# Shaping an antibody against a stress responsive alpha/beta barrel protein

The target is a stress responsive alpha/beta barrel protein from Sphingobacteriaceae, possibly just one domain of it. The site is a mostly helical surface with an adjoining loop, and the binder is an antibody Fv.

Target: MNKELLHSVLFWLDPALPAEEVENFKGFFEELEKIPTVKKLQFGRAASTGERAVVDNSFTYSMVATFASLEDHDSYQEDDLHHRAIEKYSKYWTKVVVHDMLVI

Starting binder: VH: QVQLQQSGPGLVKPSQTLSLTCGISGDSVSTRGRRWNWLRQSPSRGLEWLGRTFYSSSWKNDYAVSMKSRITINPDTSRNQFSLQLNSVTPEDTAVYYCARGHPGGPFEFLAPMDVWGRGTLVTVSS VL: QSVLTQPPSASGTPGQRVTISCSGSSSSVSLKFVNWYQQVPGKPPKLLIYYMNERASGVSDRFSGSKSGTSASLAISGLQSEDEADYYCEAWHFSRKEFVFGGGTKLTVL

Predicted starting complex, target first:
């Protein structure tokens, strides 16, 4: 019926950004986690787990948000906080990749 | 291929309701991620976005601030179409009206550009 | 006081490169998300560029988008007679939750 959804997002920030601005980008995730339908949100930088052909460590930040249902994900996407966060922080990134997973 | 077919009267009297319909082929009005828009174009106002309807767990609307008090955009899933109703029209509402599909080519559905357009319907508001 | 301002006209000769600007006048509009449309007289607008620099399906690589500061630009390289049209920029107004259009630029190919 209602399966959990993991919304996984990779962000590549503008490589010309000073380190201070790269750090300021954390504010994007701090705003998103305030959205009521976000069950859990984790974010971070690429980990130094080892260099293997299947490992893509080229991203600047990764985020995983958990939703109790597809409906909760849809509500998050339309939330005013989501829109305002994108308005404020979208200038930082050059590329975004999204993977959405229904938990089985 | 997606096509939009507009229909409705081209002449409306002042104070009446302008009503137009946009039929969809090659896509579904209820498809997630799509946005179903109405726009208009006139010499005095240029190209104006009026609003949209879309399905995101429920049916939702966004309306231009200037139009909110007079506009309704509704889906009709059984006929695979969506409609525009604009109440209390005046001659300032004379324009070519367009329907258009918003399809997210990028990361955010609410930013979806309008990638397929209807042919346009000239609506004249006159006594 | 248009939120997006375009020059009313632009011109060029075949083979040249022409640019059309779109200036934002509101802090609630992000030029990172500017869309560009071409409108040939008597026809509906056609999407060319979305999200500042992404080319719509089937659009020639002669069309490109960019931004700098408070201005977005549409560039047309290798100008051809069929490029003679009106060009509109468009962006999402975040606080009003609506799309806004520039006034349009009439491009004449000399």
């Amino acid at each position: 019926m209602n399966k959990e959804l993991l919304h996984s997002v990779l962000f590549w920030l503008d490589p010309a950004l000073p380190a201070e601005e790269v750090e300021n980008f954390k504010g994007f995730f701090e705003e998103l986690e305030k959205i009521p339908t976000v069950k859990k949100l984790q974010f971070g930088r690429a980990a130094s787990t080892g260099e293997r052909a299947v490992v893509d460590n080229s991203f600047t930040y990764s985020m995983v948000a958990t939703f109790a249902s597809l409906e909760d994900h849809d509500s998050y996407q339309e939330d005013d906080l989501h829109h305002r966060a994108i308005e404020k922080y979208s200038k930082y990134w050059t590329k975004v990749v999204v993977h959405d997973m229904l938990v089985i | 291929q997606v096509q939009l077919q507009q229909s409705g009267p081209g002449l409306v009297k002042p104070s009446q309701t302008l009503s137009l319909t946009c039929g969809i082929s090659g896509d579904s009005v209820s498809t997630r991620g799509r946005r179903w828009n109405w726009l208009r174009q006139s010499p005095s106002r240029g190209l104006e976005w009026l609003g949209r309807t879309f399905y995101s767990s429920s049916w939702k609307n966004d309306y231009a601030v200037s139009m909110k008090s007079r506009i309704t955009i509704n889906p009709d899933t059984s006929r695979n179409q969506f409609s525009l109703q604009l109440n209390s029209v005046t001659p300032e509402d004379t324009a070519v009206y367009y329907c258009a599909r918003g399809h997210p080519g990028g990361p955010f559905e609410f930013l979806a550009p309008m990638d397929v357009w209807g042919r346009g319907t000239l609506v004249t508001v006159s006594s | 006081q248009s939120v997006l301002t375009q020059p009313p006209s632009a011109s060029g000769t075949p083979g040249q490169r022409v640019t059309i600007s779109c200036s934002g006048s509101s802090s609630s509009v992000s030029l990172k998300f500017v869309n560009w449309y071409q409108q040939v007289p008597g026809k509906p607008p056609k999407l060319l560029i979305y999200y500042m620099n992404e080319r719509a399906s089937g659009v020639s690589d002669r069309f490109s988008g960019s931004k700098s500061g408070t201005s977005a630009s549409l560039a047309i390289s290798g100008l051809q007679s069929e490029d003679e049209a009106d060009y509109y920029c468009e962006a999402w107004h975040f606080s009003r939750k609506e799309f806004v259009f520039g006034g349009g630029t009439k491009l004449t190919v000399l």

Numbering runs sequentially along each chain. Residues labelled heavy-chain or light-chain, and all swaps, belong to the binder; the rest are the target's. The site has an acidic stretch (E71, D74, E78, D80), followed by H83, I86, S90 and the loop residue W93.

Every structure here is a model and every binding outcome a prediction, with nothing measured. Each variant is built on the current lead and compared with it, beginning with the starting binder.

## Variant 1

Q: Is light-chain F33R worth making?

A: Probably not; binding is predicted to fall sharply. The CDR-L1 phenylalanine rests against I86 and S90, whereas arginine only grazes S90 and W93. Neighbouring light-chain K32 also shifts toward K91, losing its hydrogen bond to the W93 backbone. A charged side chain seems a poor partner for greasy I86.

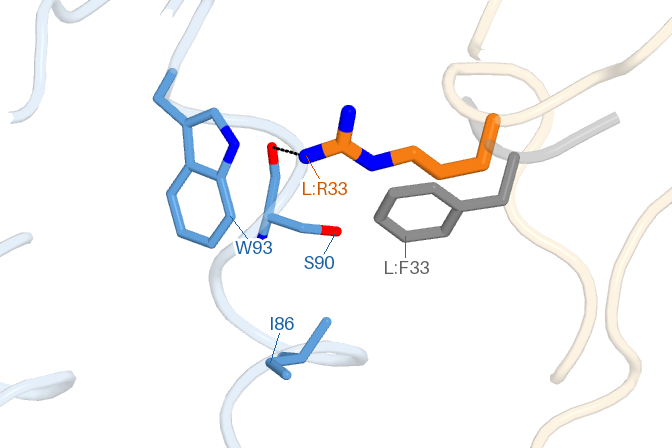
Light-chain F33R near I86, S90 and W93, with the old side chain gray, the new one orange and target residues blue. Each close-up shows one of several predicted models, with close polar atoms joined by dashes; the text follows the consensus of the predictions, so the two can differ.

## Variant 2

Q: Does the binder fall behind the current lead with heavy-chain R32N/R35F?

A: Yes, far behind in predicted binding. These CDR-H1 arginines form salt bridges, heavy-chain R32 with D74 and heavy-chain R35 with E78, and the first also leans on L70. The variant cannot be placed reliably. Removing both charges from an acidic surface is the likely cause, though their shares are unknown.

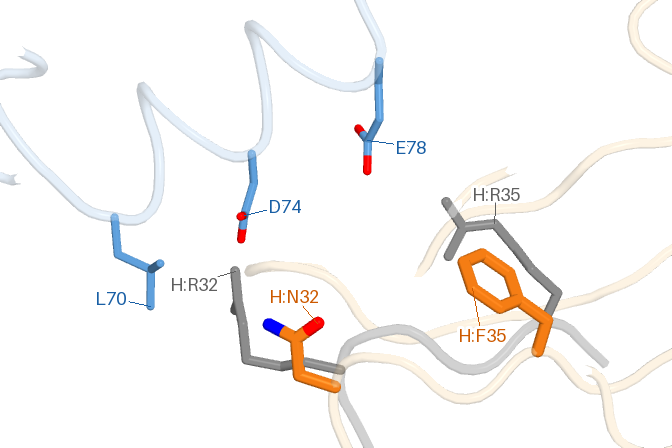
Heavy-chain R32N/R35F with L70, D74 and E78.

## Variant 3

Q: Suppose we can afford only variants that improve binding. Does light-chain L31T qualify?

A: It doesn't; predicted binding is flat. Neither leucine nor threonine keeps a steady hold on the target from this CDR-L1 position, so there is apparently little to gain or lose.

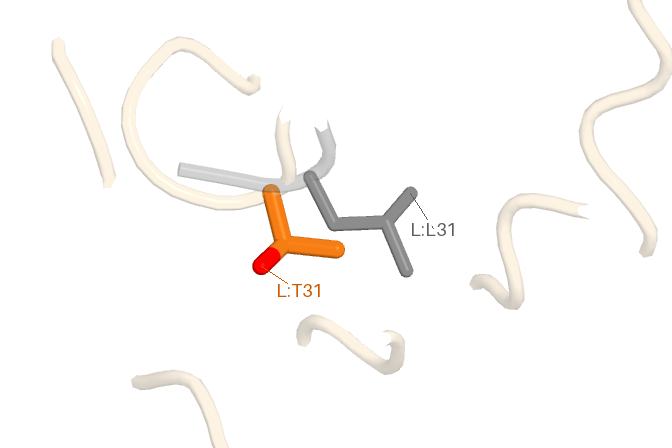
Light-chain L31T, with no target residue close enough to draw.

## Variant 4

Q: What is the verdict on heavy-chain R32K/K60Q with light-chain F33L?

A: Detrimental, by prediction. Lysine keeps the D74 salt bridge but gives up L70, and leucine keeps S90 but gives up I86. Heavy-chain position 60, in CDR-H2, merely brushes E78 either way. The lost hydrophobic packing may explain the decline, but no single swap can be blamed.

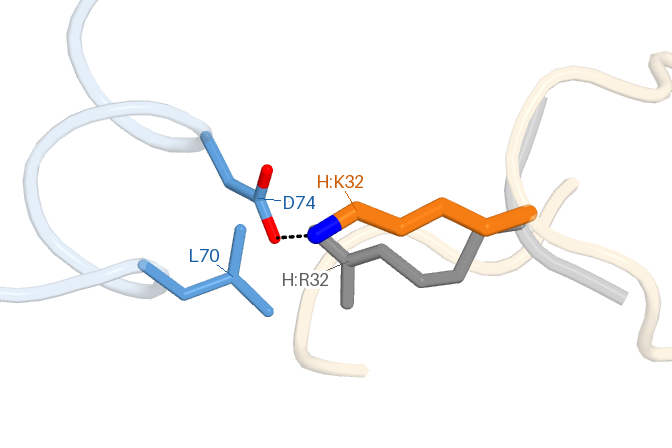
Heavy-chain R32K beside L70 and D74.

## Variant 5

Q: Would heavy-chain F108G/F110Y with light-chain F33R be worthwhile?

A: Probably not; a large loss of binding is predicted. In CDR-H3, heavy-chain F108 covers H82, I86 and W93, while heavy-chain F110 covers H83 and I86. Glycine removes one ring, tyrosine adds a hydroxyl to the other, and no dependable binding arrangement emerges. Light-chain F33R is costly alone, so we learn little about its companions.

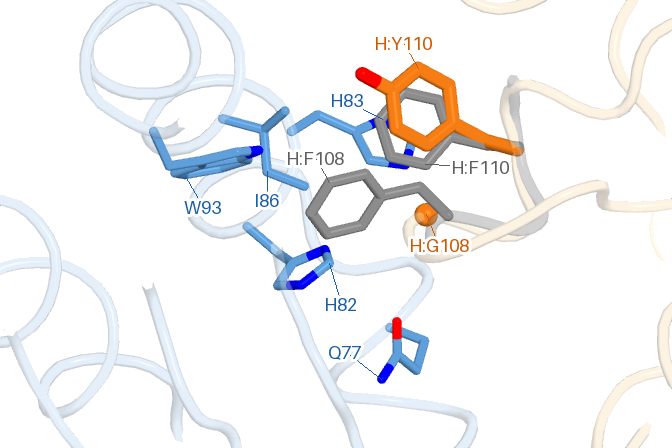
Heavy-chain F108G/F110Y, laid onto the earlier design's pose, with Q77, H82, H83, I86 and W93.

## Variant 6

Q: Is the binder weaker than the current lead after heavy-chain F110I with light-chain K32M/F94L?

A: Yes, it is predicted to be much weaker. Two rings that meet H83 and I86 become aliphatic, including light-chain F94 in CDR-L3, which also reaches E87. The lysine that bonds to the S90 and W93 backbone goes too. The modelled complex is too uncertain to read, but greasiness alone may not replace the rings' shape.

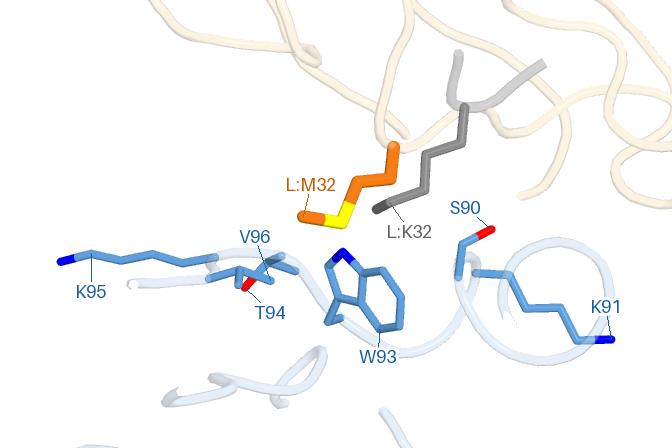
Light-chain K32M with S90, K91 and the stretch from W93 to V96.

## Variant 7

Q: If only gains earn a place in the budget, does heavy-chain S56R/S57Y with light-chain K97E get one?

A: It doesn't; predicted binding goes down. In CDR-H2, the new arginine adds a salt bridge to D74, but tyrosine loses the serine's hydrogen bonds to that residue. In CDR-L3, glutamate turns a salt bridge with D80 into a meeting of like charges. Heavy-chain R32 also leaves L70, and light-chain F94 leaves H83. These losses plausibly outweigh the new bridge.

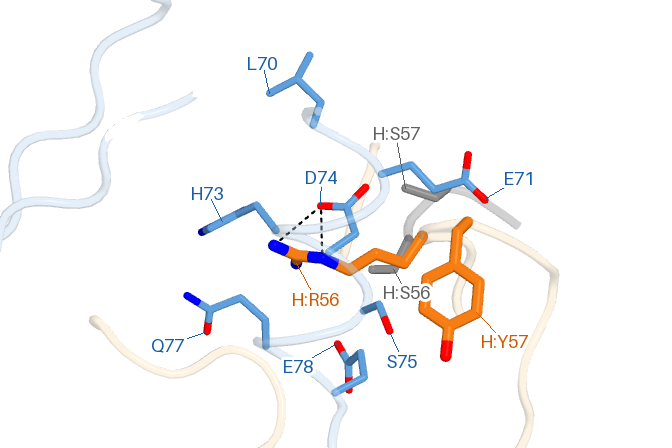
Heavy-chain S56R/S57Y with target residues including E71, D74, S75, Q77 and E78.

## Variant 8

Q: How should we judge heavy-chain R32K/F54Q?

A: As detrimental to predicted binding. Lysine again pairs with D74 but misses L70. In CDR-H2, glutamine scarcely reaches E78, where phenylalanine packs, and heavy-chain S57 loses a hydrogen bond to D74. Preserving charge may not be enough when the surrounding fit loosens.

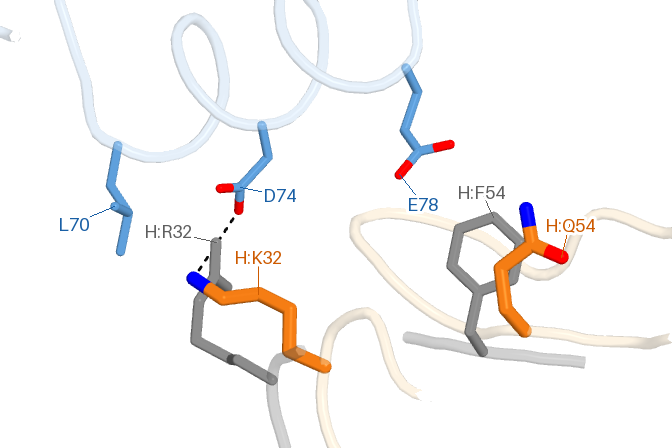
Heavy-chain R32K/F54Q with L70, D74 and E78.

## Variant 9

Q: Is heavy-chain S57P with light-chain E98Q worth a try?

A: Probably, yes; a gain in binding is predicted. Proline gives up the serine's hydrogen bonds to D74 and sits against E71 and D74, perhaps stiffening CDR-H2. Light-chain position 98, in CDR-L3, has no lasting contact before or after, though removing a negative charge could help near an acidic site. Either swap may be responsible, and both enter the current lead.

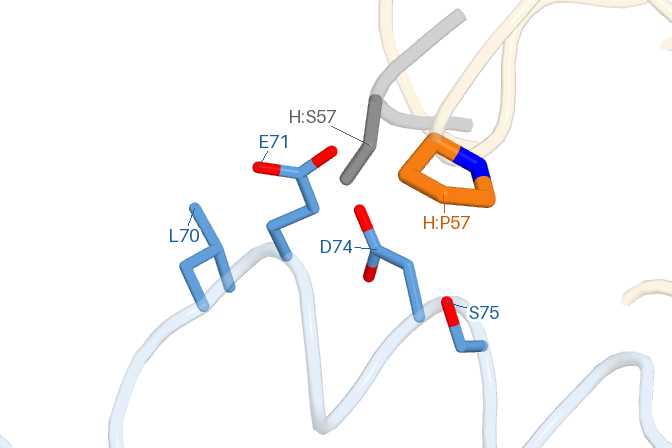
Heavy-chain S57P with L70, E71, D74 and S75.

## Variant 10

Q: Does light-chain K32M leave us with a poorer binder than the current lead?

A: No, it is predicted to bind better, and the swap is kept. Lysine packs against S90 and W93 and hydrogen-bonds to their backbone, while methionine only skims S90, K91 and W93. These contacts do not explain the gain. Possibly lysine pays too much for shedding water, or for sitting near positive K91.

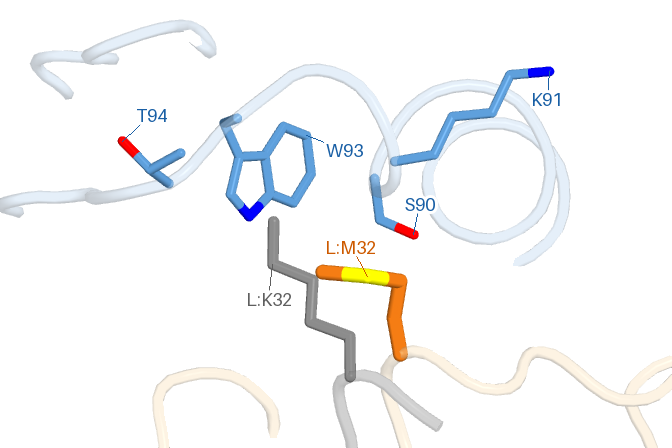
Light-chain K32M with S90, K91, W93 and T94.

## Variant 11

Q: With funds for improvements only, does heavy-chain F110N make the cut?

A: It doesn't; binding is expected to drop. Asparagine loses the ring's packing on H83 and I86 and only brushes Q77, E78 and H83. Light-chain M32 and F33 gain contact with W93, but heavy-chain R32 slips off L70. This single swap suggests that the spot needs a large nonpolar surface.

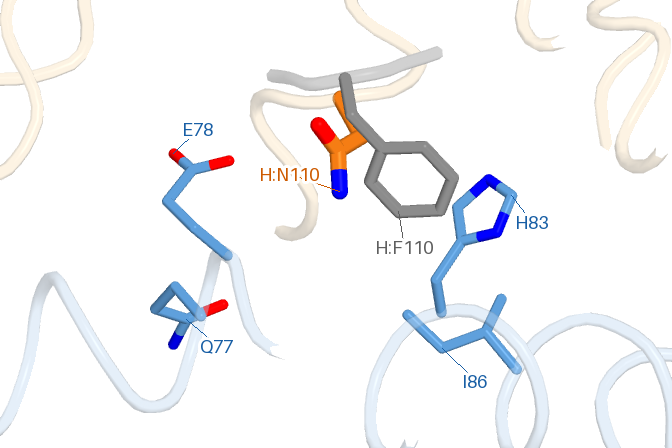
Heavy-chain F110N with Q77, E78, H83 and I86.

## Variant 12

Q: And the verdict on heavy-chain F110Q with light-chain F94Y?

A: Strongly detrimental, as predicted by the model. Both phenylalanines touch H83 in the current lead, one also meeting I86 and the other E87. With more polar replacements, no trustworthy pose is found. Losing the heavy-chain ring is a likely contributor, but the tyrosine's own effect is unknown.

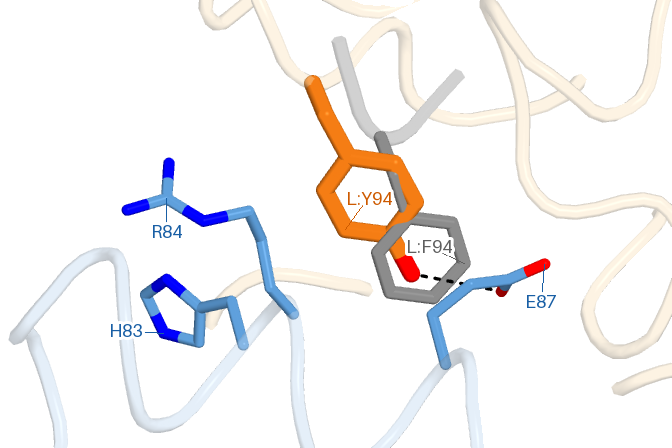
Light-chain F94Y with H83, R84 and E87.

## Variant 13

Q: Would heavy-chain P57R with light-chain M32S repay the effort?

A: Probably not; binding is predicted to fall. Arginine keeps E71 and hydrogen-bonds to S75, but loses the packing on D74 and forms no salt bridge. Serine bonds to the S90 backbone, while heavy-chain P107 reaches V96 and light-chain F33 reaches W93. The added contacts do not account for a decline; losing proline's rigidity or methionine's bulk might.

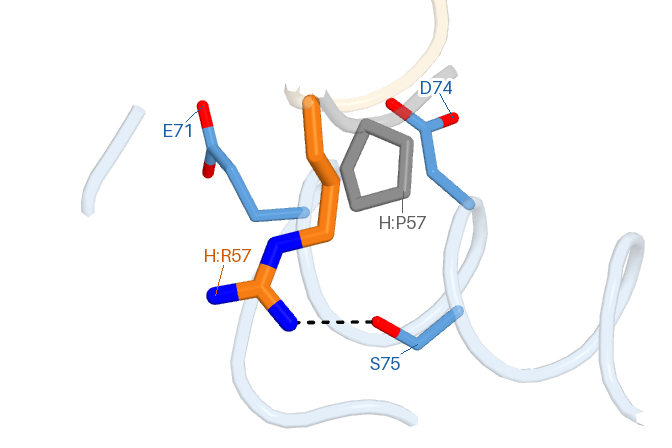
Heavy-chain P57R with E71, D74 and S75.

## Variant 14

Q: Is the binder worse than the current lead after light-chain M52K?

A: No, it is predicted to bind about the same, and the lead stands. The CDR-L2 methionine has no stable contact, whereas lysine lies against W93 and hydrogen-bonds to the S90 and W93 backbone. The cost of drawing a charge out of water may cancel those bonds.

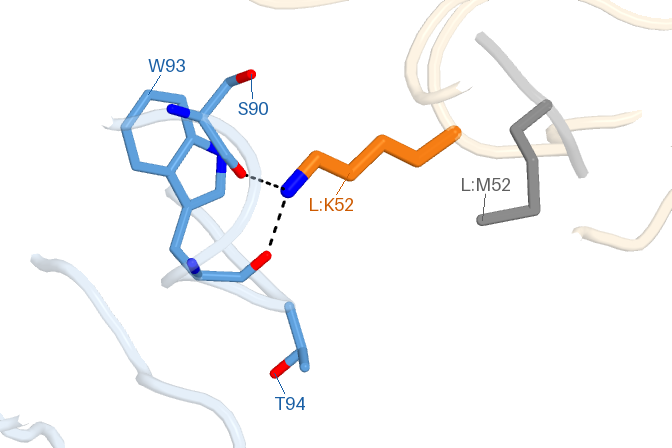
Light-chain M52K with S90, W93 and T94, the old binder laid onto the new pose.

## Variant 15

Q: On the same gains-only budget, does heavy-chain F54N/F110T qualify?

A: It doesn't; predicted binding drops steeply. Asparagine trades packing on E78 for a hydrogen bond, and threonine abandons H83 and I86, hardly reaching Q77 and E78. Light-chain W92 and K97 pick up H83, and heavy-chain P107 meets V96, but these seem poor compensation for two rings.

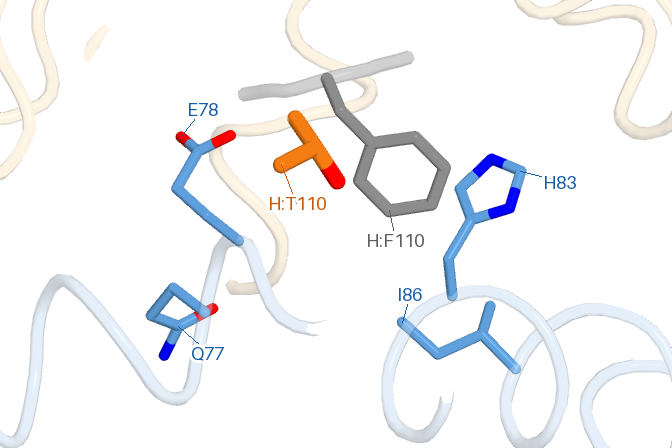
Heavy-chain F110T with Q77, E78, H83 and I86.

## Variant 16

Q: Where do we come down on heavy-chain S56W with light-chain S27T?

A: The prediction is detrimental. In the current lead, heavy-chain S56 hydrogen-bonds to E78. Tryptophan bonds to D74 instead and spreads over D74, Q77 and E78. The CDR-L1 swap stays marginal to E87. Bulk at heavy-chain position 56 may fit poorly, as variant 7 also hints, though neither variant isolates it.

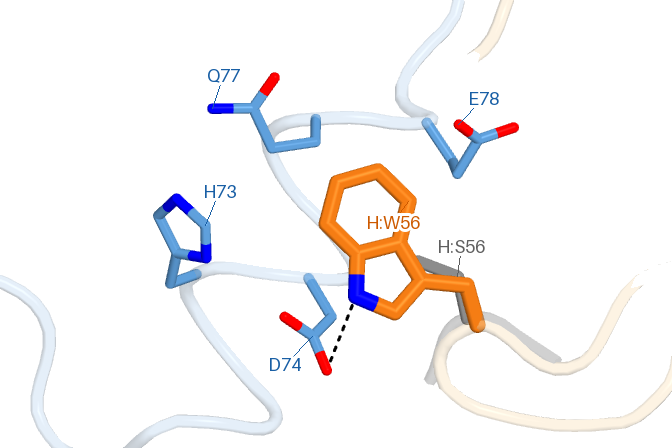
Heavy-chain S56W with H73, D74, Q77 and E78.

## Variant 17

Q: Is heavy-chain F108I with light-chain M32Q/M52K worth making?

A: Probably, yes; stronger binding is predicted, and all three swaps are kept. Isoleucine retains I86 but releases H82 and W93. Glutamine settles against K91, lysine again packs against W93 and bonds to the S90 and W93 backbone, and light-chain Y51 gains a hydrogen bond to W93. The smaller isoleucine may leave CDR-L2 room around W93. Light-chain M52K is neutral alone, so the gain presumably involves another swap or the combination.

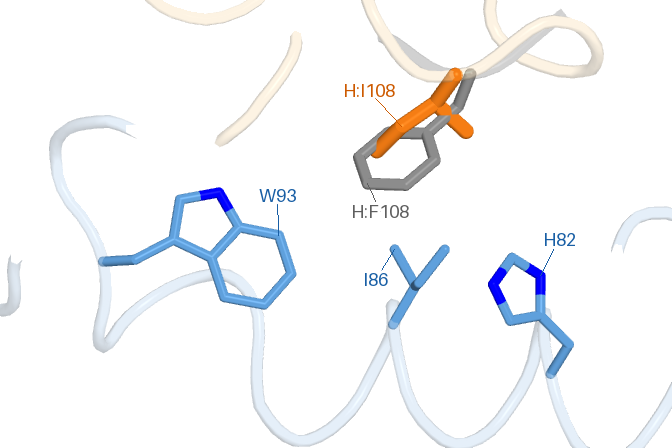
Heavy-chain F108I with H82, I86 and W93.

## What this target wants

The best design is variant 17, carrying heavy-chain S57P/F108I and light-chain K32Q/M52K/E98Q. It is predicted to bind far better than the starting binder, with a confidently modelled interface.

Final binder: VH: QVQLQQSGPGLVKPSQTLSLTCGISGDSVSTRGRRWNWLRQSPSRGLEWLGRTFYSPSWKNDYAVSMKSRITINPDTSRNQFSLQLNSVTPEDTAVYYCARGHPGGPIEFLAPMDVWGRGTLVTVSS VL: QSVLTQPPSASGTPGQRVTISCSGSSSSVSLQFVNWYQQVPGKPPKLLIYYKNERASGVSDRFSGSKSGTSASLAISGLQSEDEADYYCEAWHFSRKQFVFGGGTKLTVL

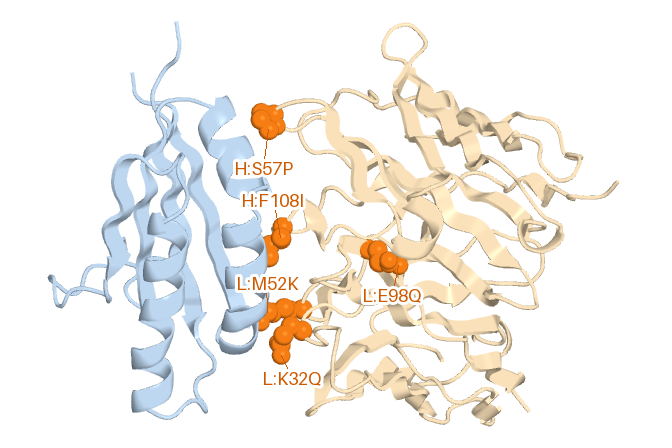
The final complex, with the target pale blue, the binder pale orange and side chains that differ from the start as orange spheres.

Along the acidic stretch, the predictions favor positive partners: heavy-chain R32 for D74 (also covering L70), heavy-chain R35 for E78 and light-chain K97 for D80. Beside them, the best design has heavy-chain F54 and compact S56 against E78, and heavy-chain P57 against E71 and D74.

Around H83 and I86, they favor nonpolar packing. Single swaps support heavy-chain F110 and light-chain F33 most directly. Light-chain F94 adds another ring against H83, while heavy-chain position 108 can cover I86 with isoleucine. Near K91 and W93, they favor an uncharged methionine or glutamine at light-chain position 32, the latter accompanied by hydrogen bonds from light-chain Y51 and K52.

The predictions argue against polar replacements for the rings on I86 and, less directly, against removing the CDR-H1 arginines, facing D80 with an acid, or adding bulk at heavy-chain positions 56 and 57. Extra hydrogen bonds alone are no promise of better predicted binding.